Side-chain requirements for a nanobody against a putative phage head-tail adaptor

The surface that this nanobody covers on its target, a putative phage head-tail adaptor, is made largely of β-strands. It offers exposed backbone groups, acidic and basic side chains, and a hydrophobic patch of methionine, valine and tryptophan. All structures and binding outcomes described here are computational estimates, and none has been measured.

Target sequence: MNNVLFIDPGQLTSELALEAMQPLPDGMGGYAETWSEIAMVWGRIEPVSSTQKDFGARPQPEVTHRILMCFREDISTDKRLRKAGRIFALRSVHDPDESGRYLICLAREEGR

Starting nanobody sequence: QLQLVESGGGLVQAGGSMRLSCAASGTSRIYSAGWHRQAPGKQRELVAKIGVTLTNYDDSVKGRFTISRDNTKNTVYLQMNSLKVEDTAVYYCAADFYDGDGDPYWGQGTQVTVSS

A model of the two together, with the target as the first chain:
């Protein structure tokens, strides 16, 4: 099985906005979530085939897509990625070979 | 059906210029796109890419090639100046669409041949 996943940087051709949540006071002692773009990045969005479930007691799939991108330190699960009107909530982020070159983000597309 | 159609390739002498076009058919609009090339015996490599706000170029073409887009024609261009024999390759357009599934679509390629 090859891992590689061989990440070809030439396949990182989708432009994505990296967004961070900023709570905005709502005037009533609470906060609304607002999201602001903190960077634009290149990536590749891949739909995740449904896996073999793990037919435990209930369905578990929170992940709809895998997003590949170049490494950067500010990607974490409190951020999200946006492609136009499509929002991808990050569920996990890891460097697949620990080389400091790439990240794999597992994401759930909202509204789907 | 959505297709990408490249055009503009052909034969050109070294030092010359050529402009490639990549037009998307159908109603889907290009979100981001890139040009790739594959020379005989080599792996396909990225040449340039363009998004809504970003552009990037391979170092071997910086200063000689320019990627641009015309959103009213749903078309992306590669202007190639100061061509060298080593730029000889099949050039492919790849695009990601606003309503696409995230995998890029590829054109069929156009040959560029630079003669000395």
């Amino acid at each position: 099985m090859n891992n590689v996943l061989f990440i070809d940087p030439g396949q990182l051709t989708s432009e994505l906005a990296l967004e961070a949540m900023q709570p905005l006071p709502d005037g009533m002692g609470g906060y609304a979530e607002t999201w602001s773009e903190i960077a634009m990045v290149w990536g590749r969005i891949e739909p995740v085939s449904s896996t073999q479930k793990d037919f435990g007691a209930r369905p578990q799939p929170e992940v709809t897509h895998r997003i590949l991108m170049c490494f950067r330190e500010d990607i974490s699960t409190d951020k999200r990625l946006r492609k136009a009107g499509r929002i991808f909530a990050l569920r996990s982020v890891h460097d697949p070979d620990e080389s400091g070159r790439y990240l794999i983000c597992l994401a759930r597309e909202e509204g789907r | 059906q959505l297709q990408l159609v490249e055009s503009g390739g052909g034969l050109v002498q070294a030092g010359g210029s050529m402009r490639l076009s990549c037009a998307a058919s159908g109603t889907s609009r290009i979100y981001s796109a890139g040009w790739h090339r594959q020379a005989p015996g080599k792996q396909r490599e990225l040449v340039a890419k363009i998004g809504v706000t970003l552009t990037n170029y391979d170092d071997s073409v910086k200063g000689r090639f320019t990627i641009s887009r015309d959103n009213t024609k749903n078309t992306v261009y590669l202007q190639m100046n100061s061509l060298k024999v080593e730029d000889t390759a099949v050039y492919y357009c790849a695009a990601d669409f606003y309503d696409g599934d995230g995998d890029p679509y590829w054109g069929q390629g156009t040959q560029v041949t630079v003669s000395s």

Residues are numbered sequentially along each chain, without an antibody numbering scheme. In the starting model, the nanobody's CDR1 and CDR2 loops converge on target Glu15, and CDR2 also covers the patch from Met40 to Trp42. CDR3 meets the target's basic Arg44, Lys83 and Arg86. Each step mutates the best nanobody so far, called the parent, and is judged against it.

The first step, T55Y in CDR2, leaves predicted affinity about the same. Thr55 only grazes target Trp42, and the much larger tyrosine does no more, so the two aromatic rings gain little from being neighbours. Binder Asp96 picks up a packing contact with target Ser14, to no evident benefit. The starting design remains the parent.

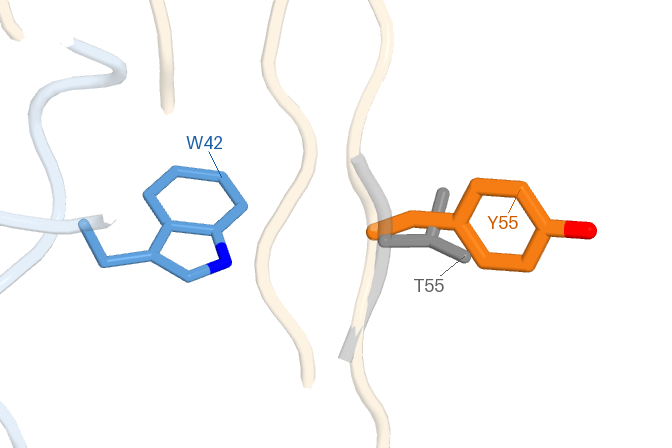
T55Y beside target Trp42, with the old side chain in gray, the new one in orange and the target residue in blue. Here and below, any dashes link polar atoms that lie close in one sampled model; a bond that most other predictions lack is treated as absent in the text.

G51E, also in CDR2, is predicted to diminish binding sharply. Gly51 lies in light contact with target Glu15 and Trp42, whereas the variant cannot be placed reliably on the target. A glutamate here would plausibly crowd the interface and bring a negative charge close to that of Glu15. The glycine stays.

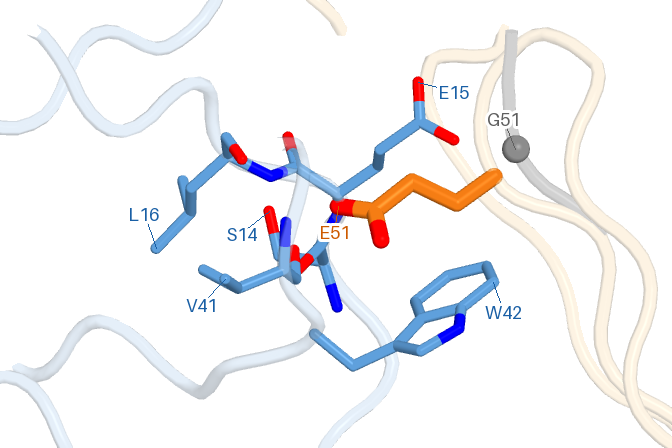
G51E laid onto the parent's pose, near target Glu15, Val41 and Trp42.

With Y31I+T53N, predicted affinity is far lower. In the parent, Tyr31 of CDR1 hydrogen-bonds to the backbone of target Glu15 and rests against Glu15, Lys83 and Ala84, while Thr53 of CDR2 bonds to Glu15 through both backbone and side chain. The double mutant yields no dependable complex and is discarded. Either mutation could disturb this network, and their effects cannot be separated.

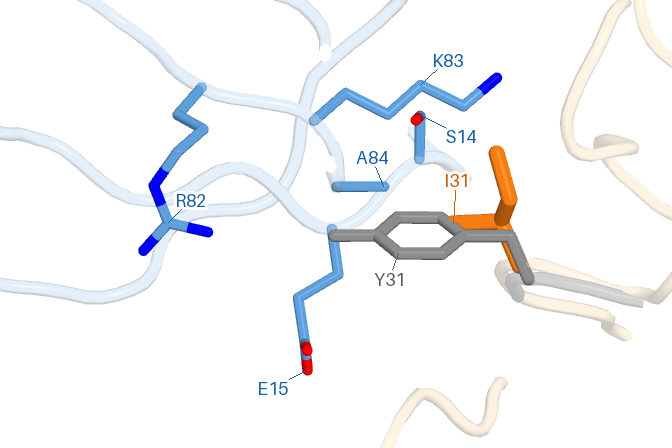
Y31I superimposed on the parent's pose, with target Glu15, Lys83 and Ala84.

Y31F on its own is expected to hurt greatly. Phenylalanine retains the ring that lies against target Glu15, Lys83 and Ala84 and lacks only the hydroxyl, yet the binding mode becomes uncertain. This suggests that the tyrosine's hydrogen bond to the Glu15 backbone matters, and that aromatic packing alone is insufficient.

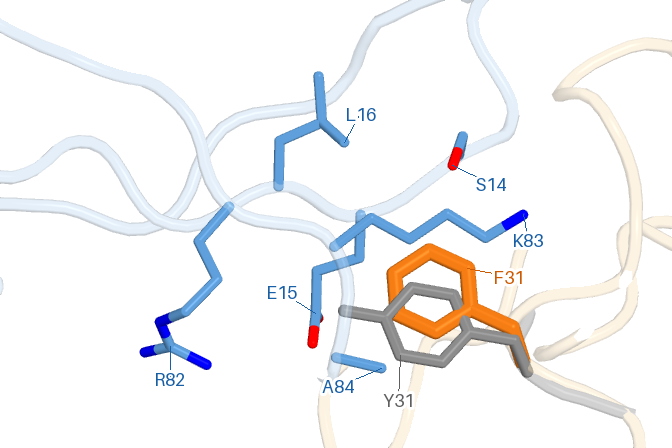
Y31F laid onto the parent's pose, among target Glu15, Leu16, Lys83 and Ala84.

Y31N gives a much lower predicted affinity, with no well-defined complex. Asparagine can form hydrogen bonds, but it is probably too short to reach the target backbone as tyrosine does, and it has no ring to lay against Lys83 and Ala84. The position appears to need both reach and a polar tip, and Tyr31 is retained.

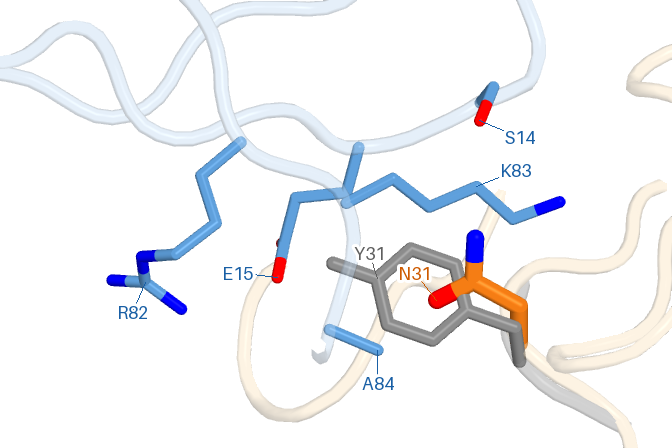
Y31N set into the parent's pose, facing target Glu15, Lys83 and Ala84.

In CDR3, D96K is predicted to diminish binding severely. Asp96 forms a hydrogen bond with target Ser14 and a salt bridge with target Lys83. The lysine variant has no trustworthy placement and is dropped. Reversing the charge would be expected to turn attraction to Lys83 into repulsion, on a surface that also carries Arg44.

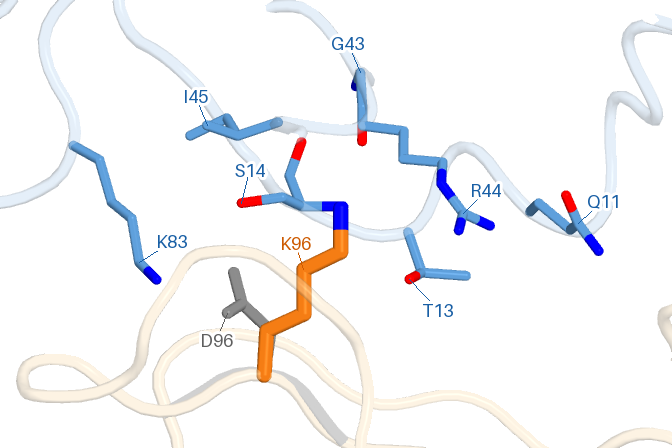
D96K overlaid on the parent's pose, with target Ser14, Arg44 and Lys83.

The next step, G51R+D101K, is expected to hurt by a wide margin. Both original residues make only marginal contacts, Gly51 with target Glu15 and Trp42, and Asp101 of CDR3 with target Ile45, Pro47 and Arg86. Arginine may be too bulky at position 51, or Lys101 may be repelled by Arg86. With two mutations and no reliable structure, the cause stays open, and neither is kept.

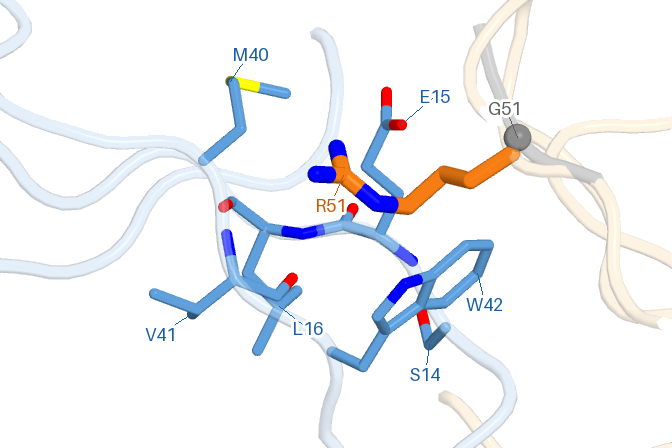
G51R laid onto the parent's pose, near target Glu15, Met40 and Trp42.

Predicted affinity is far lower for S32P+N56Y, which does not settle into a credible complex. In the parent, Ser32 of CDR1 hydrogen-bonds to the backbone of target Thr13, and Asn56 of CDR2 brushes Trp42. Proline removes the hydroxyl and constrains the loop, while tyrosine adds bulk beside the tryptophan. Either could be responsible, and the parent is unchanged.

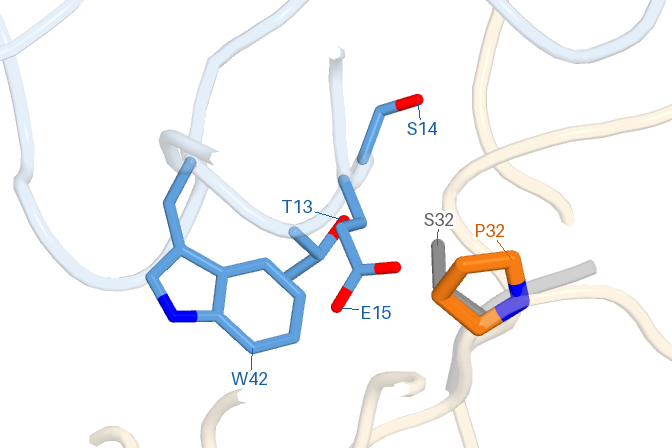
S32P superimposed on the parent's pose, with target Thr13, Ser14, Glu15 and Trp42.

T53R is predicted to boost binding. The threonine's side-chain hydrogen bond to target Glu15 is lost, but the bond from the binder backbone survives. Arginine reaches further, forming a salt bridge with target Glu37 and lying against Met40. Its long aliphatic stem and charged tip seem well matched to a hydrophobic residue with an acidic neighbour. This variant becomes the parent.

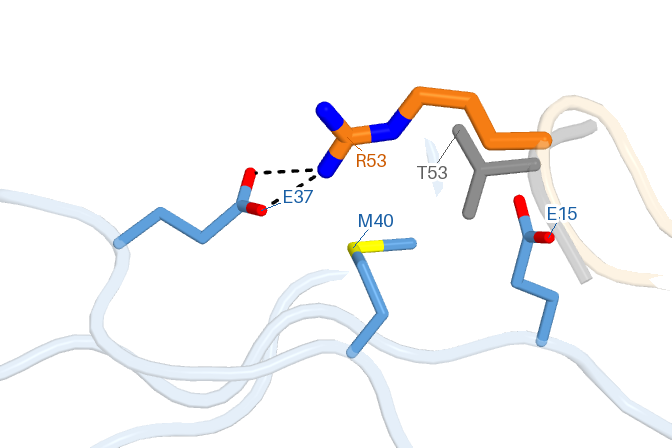
T53R with target Glu15, Glu37 and Met40.

On this new parent, G51Q makes predicted affinity much lower, and the nanobody's position on the target is no longer clear. Glutamine is about the size of glutamate but neutral, so repulsion from target Glu15 cannot account for both results. Lack of room beside Glu15 and Trp42 is a likelier common cause.

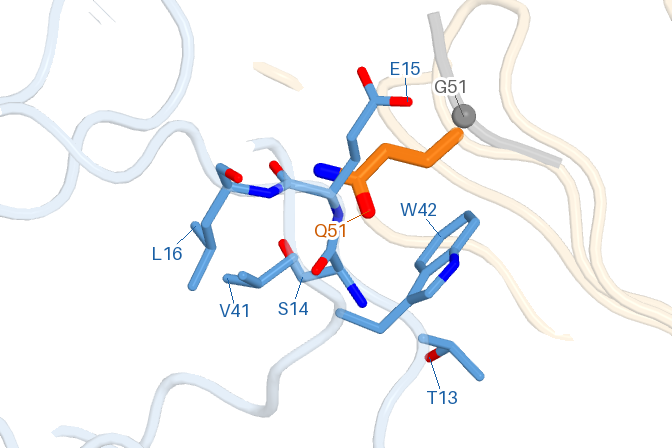
G51Q set into the parent's pose, near target Glu15, Val41 and Trp42.

G51S is expected to hurt heavily, again leaving no dependable model of the complex. Even a small side chain is thus disfavored where glycine only skims target Glu15 and Trp42. The space may be very tight, or CDR2 may need a backbone conformation that glycine adopts most easily. Gly51 is kept.

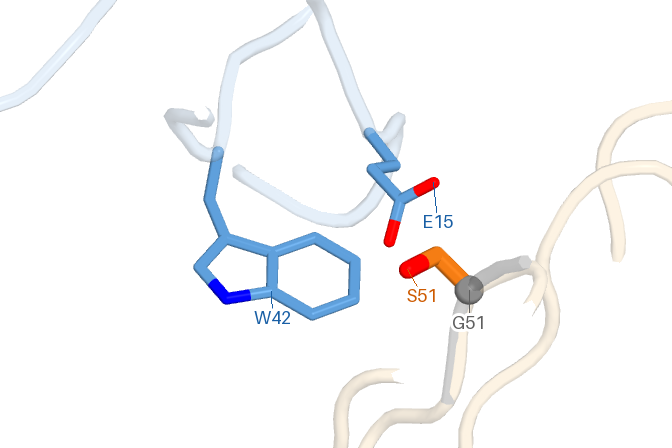
G51S overlaid on the parent's pose, beside target Glu15 and Trp42.

For S32N, predicted affinity is far lower. The serine hydrogen-bonds to the backbone of target Thr13, and although asparagine is also a hydrogen-bond donor, its variant cannot be positioned with any certainty. The larger amide probably does not fit so close to the target strand, and Ser32 stays.

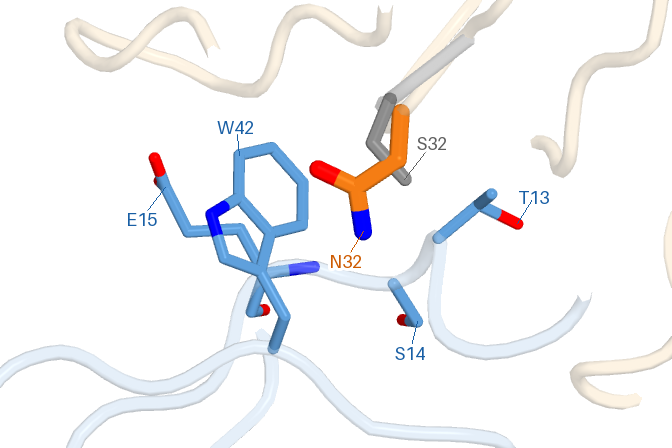
S32N laid onto the parent's pose, with target Thr13, Ser14, Glu15 and Trp42.

R53L is predicted to diminish binding greatly, and no reliable complex emerges. Leucine might in principle preserve the contact with target Met40, but it cannot replace the salt bridge to Glu37. Threonine also lacks that bridge and still supports a defined complex, perhaps because its hydroxyl bonds to Glu15. The position therefore seems to need a polar link to one of these glutamates, and Arg53 is retained.

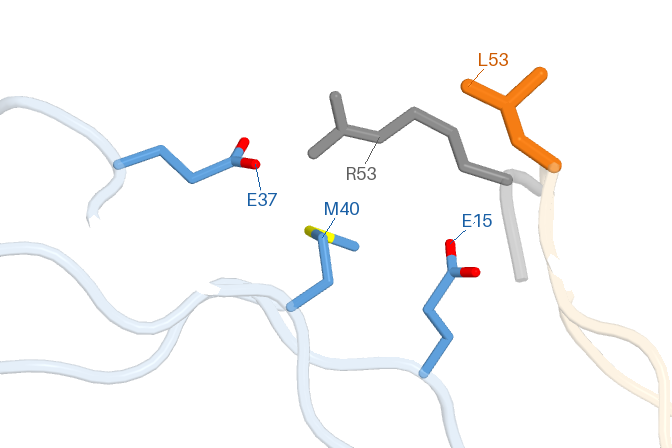
R53L superimposed on the parent's pose, among target Glu15, Glu37 and Met40.

With I50F in CDR2, predicted affinity is lower. Both side chains make only glancing contact with target Trp42, and the differences appear elsewhere. Binder Ser32 gains packing against Trp42 and Asn56 gains a hydrogen bond to it, while binder Leu46 loses its packing against target Gly10 and Lys49 its packing against target Thr13. The larger ring may shift how the nanobody sits, at a net cost, and it is not adopted.

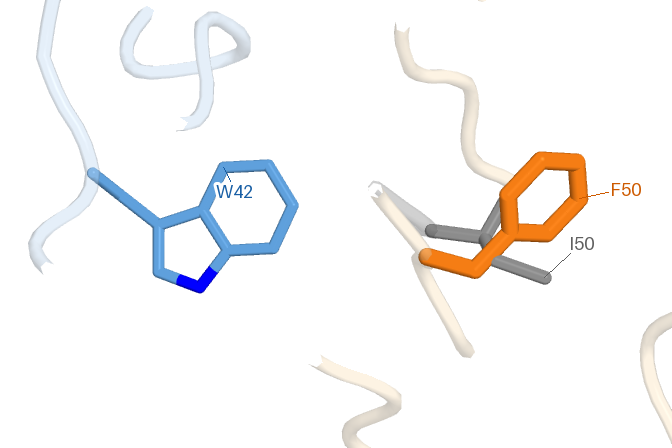
I50F beside target Trp42.

D96N is expected to hurt severely, leaving the binding mode unresolved. Asparagine has nearly the shape of aspartate and could still hydrogen-bond to target Ser14, but it cannot form the salt bridge with Lys83. Taken with D96K, this points to a need for the negative charge itself, so Asp96 remains.

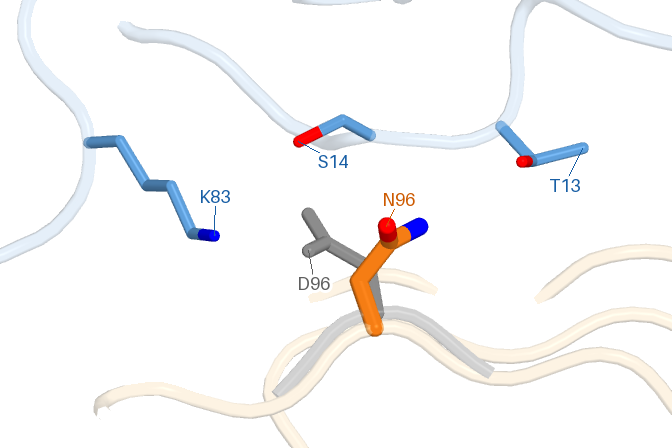
D96N set into the parent's pose, with target Thr13, Ser14 and Lys83.

The pair V52T+G100S is expected to help. In CDR2, Thr52 preserves the backbone hydrogen bond that valine makes to target Glu15 and adds one from its hydroxyl, with little change in shape. In CDR3, the backbone of Gly100 bonds to target Lys83 and Arg86, whereas Ser100 keeps only the bond to Arg86 in this model. The added bond to Glu15 is a plausible source of the gain, but neither mutation is tested alone. Both pass into the new parent.

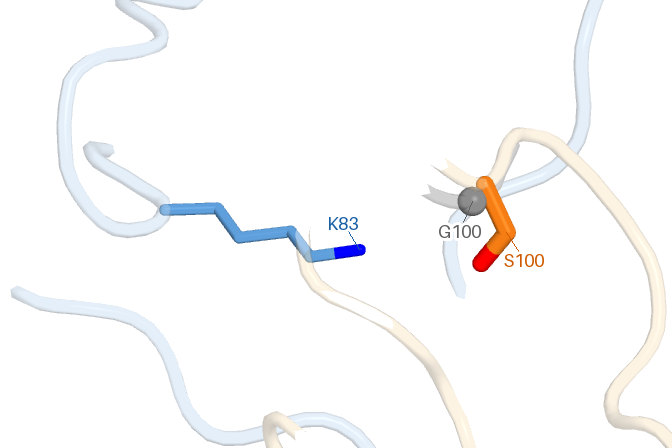
G100S near target Lys83.

R53T, which restores the starting residue, gives a lower predicted affinity. Threonine keeps the backbone bond to target Glu15 and recovers its side-chain bond there, but gives up the salt bridge with Glu37 and the contact with Met40. The preference for arginine thus holds with Thr52 alongside, and the parent stands.

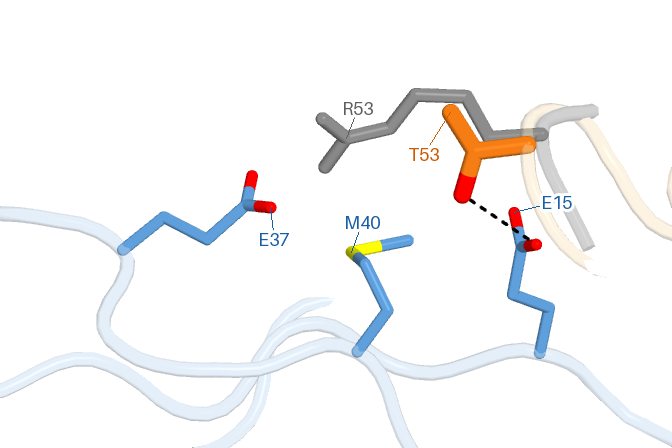
R53T with target Glu15, Glu37 and Met40.

F97D in CDR3 is predicted to boost binding. Phenylalanine and aspartate both engage target Lys83 through a backbone hydrogen bond, and no new side-chain contact appears at this position. Elsewhere, the backbone of binder Asp99 gains a bond to target Arg86, while binder Tyr31 loses its packing against Ala84 and Ser32 its bond to the Thr13 backbone. These contacts do not clearly explain the gain, although extra negative charge may suit the basic surface facing CDR3. The mutation is carried forward.

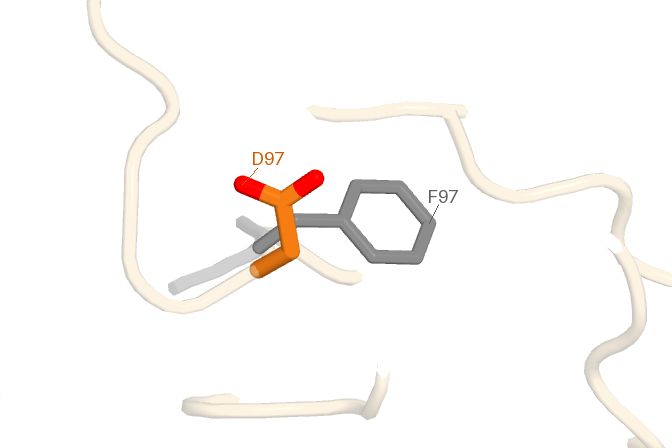
F97D, with no target residue close enough to be drawn.

The best design overall is therefore V52T+T53R+F97D+G100S. Its predicted affinity is far higher than that of the starting nanobody, and its interface is modelled with confidence.

Final nanobody sequence: QLQLVESGGGLVQAGGSMRLSCAASGTSRIYSAGWHRQAPGKQRELVAKIGTRLTNYDDSVKGRFTISRDNTKNTVYLQMNSLKVEDTAVYYCAADDYDSDGDPYWGQGTQVTVSS

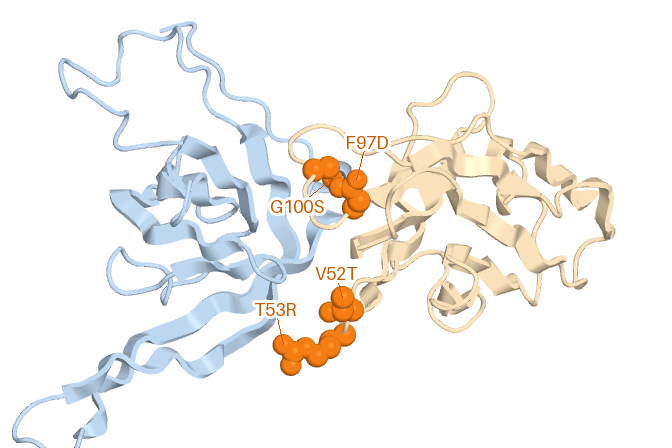
The whole final complex, with the target in pale blue, the nanobody in pale orange and the side chains that differ from the start as orange spheres.

The predictions favor a binder that surrounds target Glu15 with hydrogen bonds. In the final model, binder Tyr31 and Ser32 bond to its backbone, the binder backbone from positions 52 to 54 also engages it, and Thr52 adds a hydroxyl, although that residue's benefit is seen only together with Ser100. Position 31 appears to need a ring with a polar tip, and position 32 a small polar side chain. Beside this network, binder Leu54 covers the hydrophobic Met40, Val41 and Trp42, and Lys49 lies against Thr13 and Trp42 while bonding to the Leu12 backbone. Position 53 does best with a long, positive side chain that spans target Met40 and Glu37.

On the basic part of the target, the predictions favor an acidic CDR3. Binder Asp96 pairs with Lys83, Asp101 with Arg86 and Asp103 with Arg44, supported by hydrogen bonds from the loop's backbone, and aspartate is preferred to phenylalanine at position 97. The changes to avoid are neutralizing or reversing the charge of Asp96, removing the hydroxyl of Tyr31, enlarging Ser32 or Ile50, placing leucine at position 53, and replacing Gly51, where every side chain tried is disfavored despite the glycine's scant contact with the target.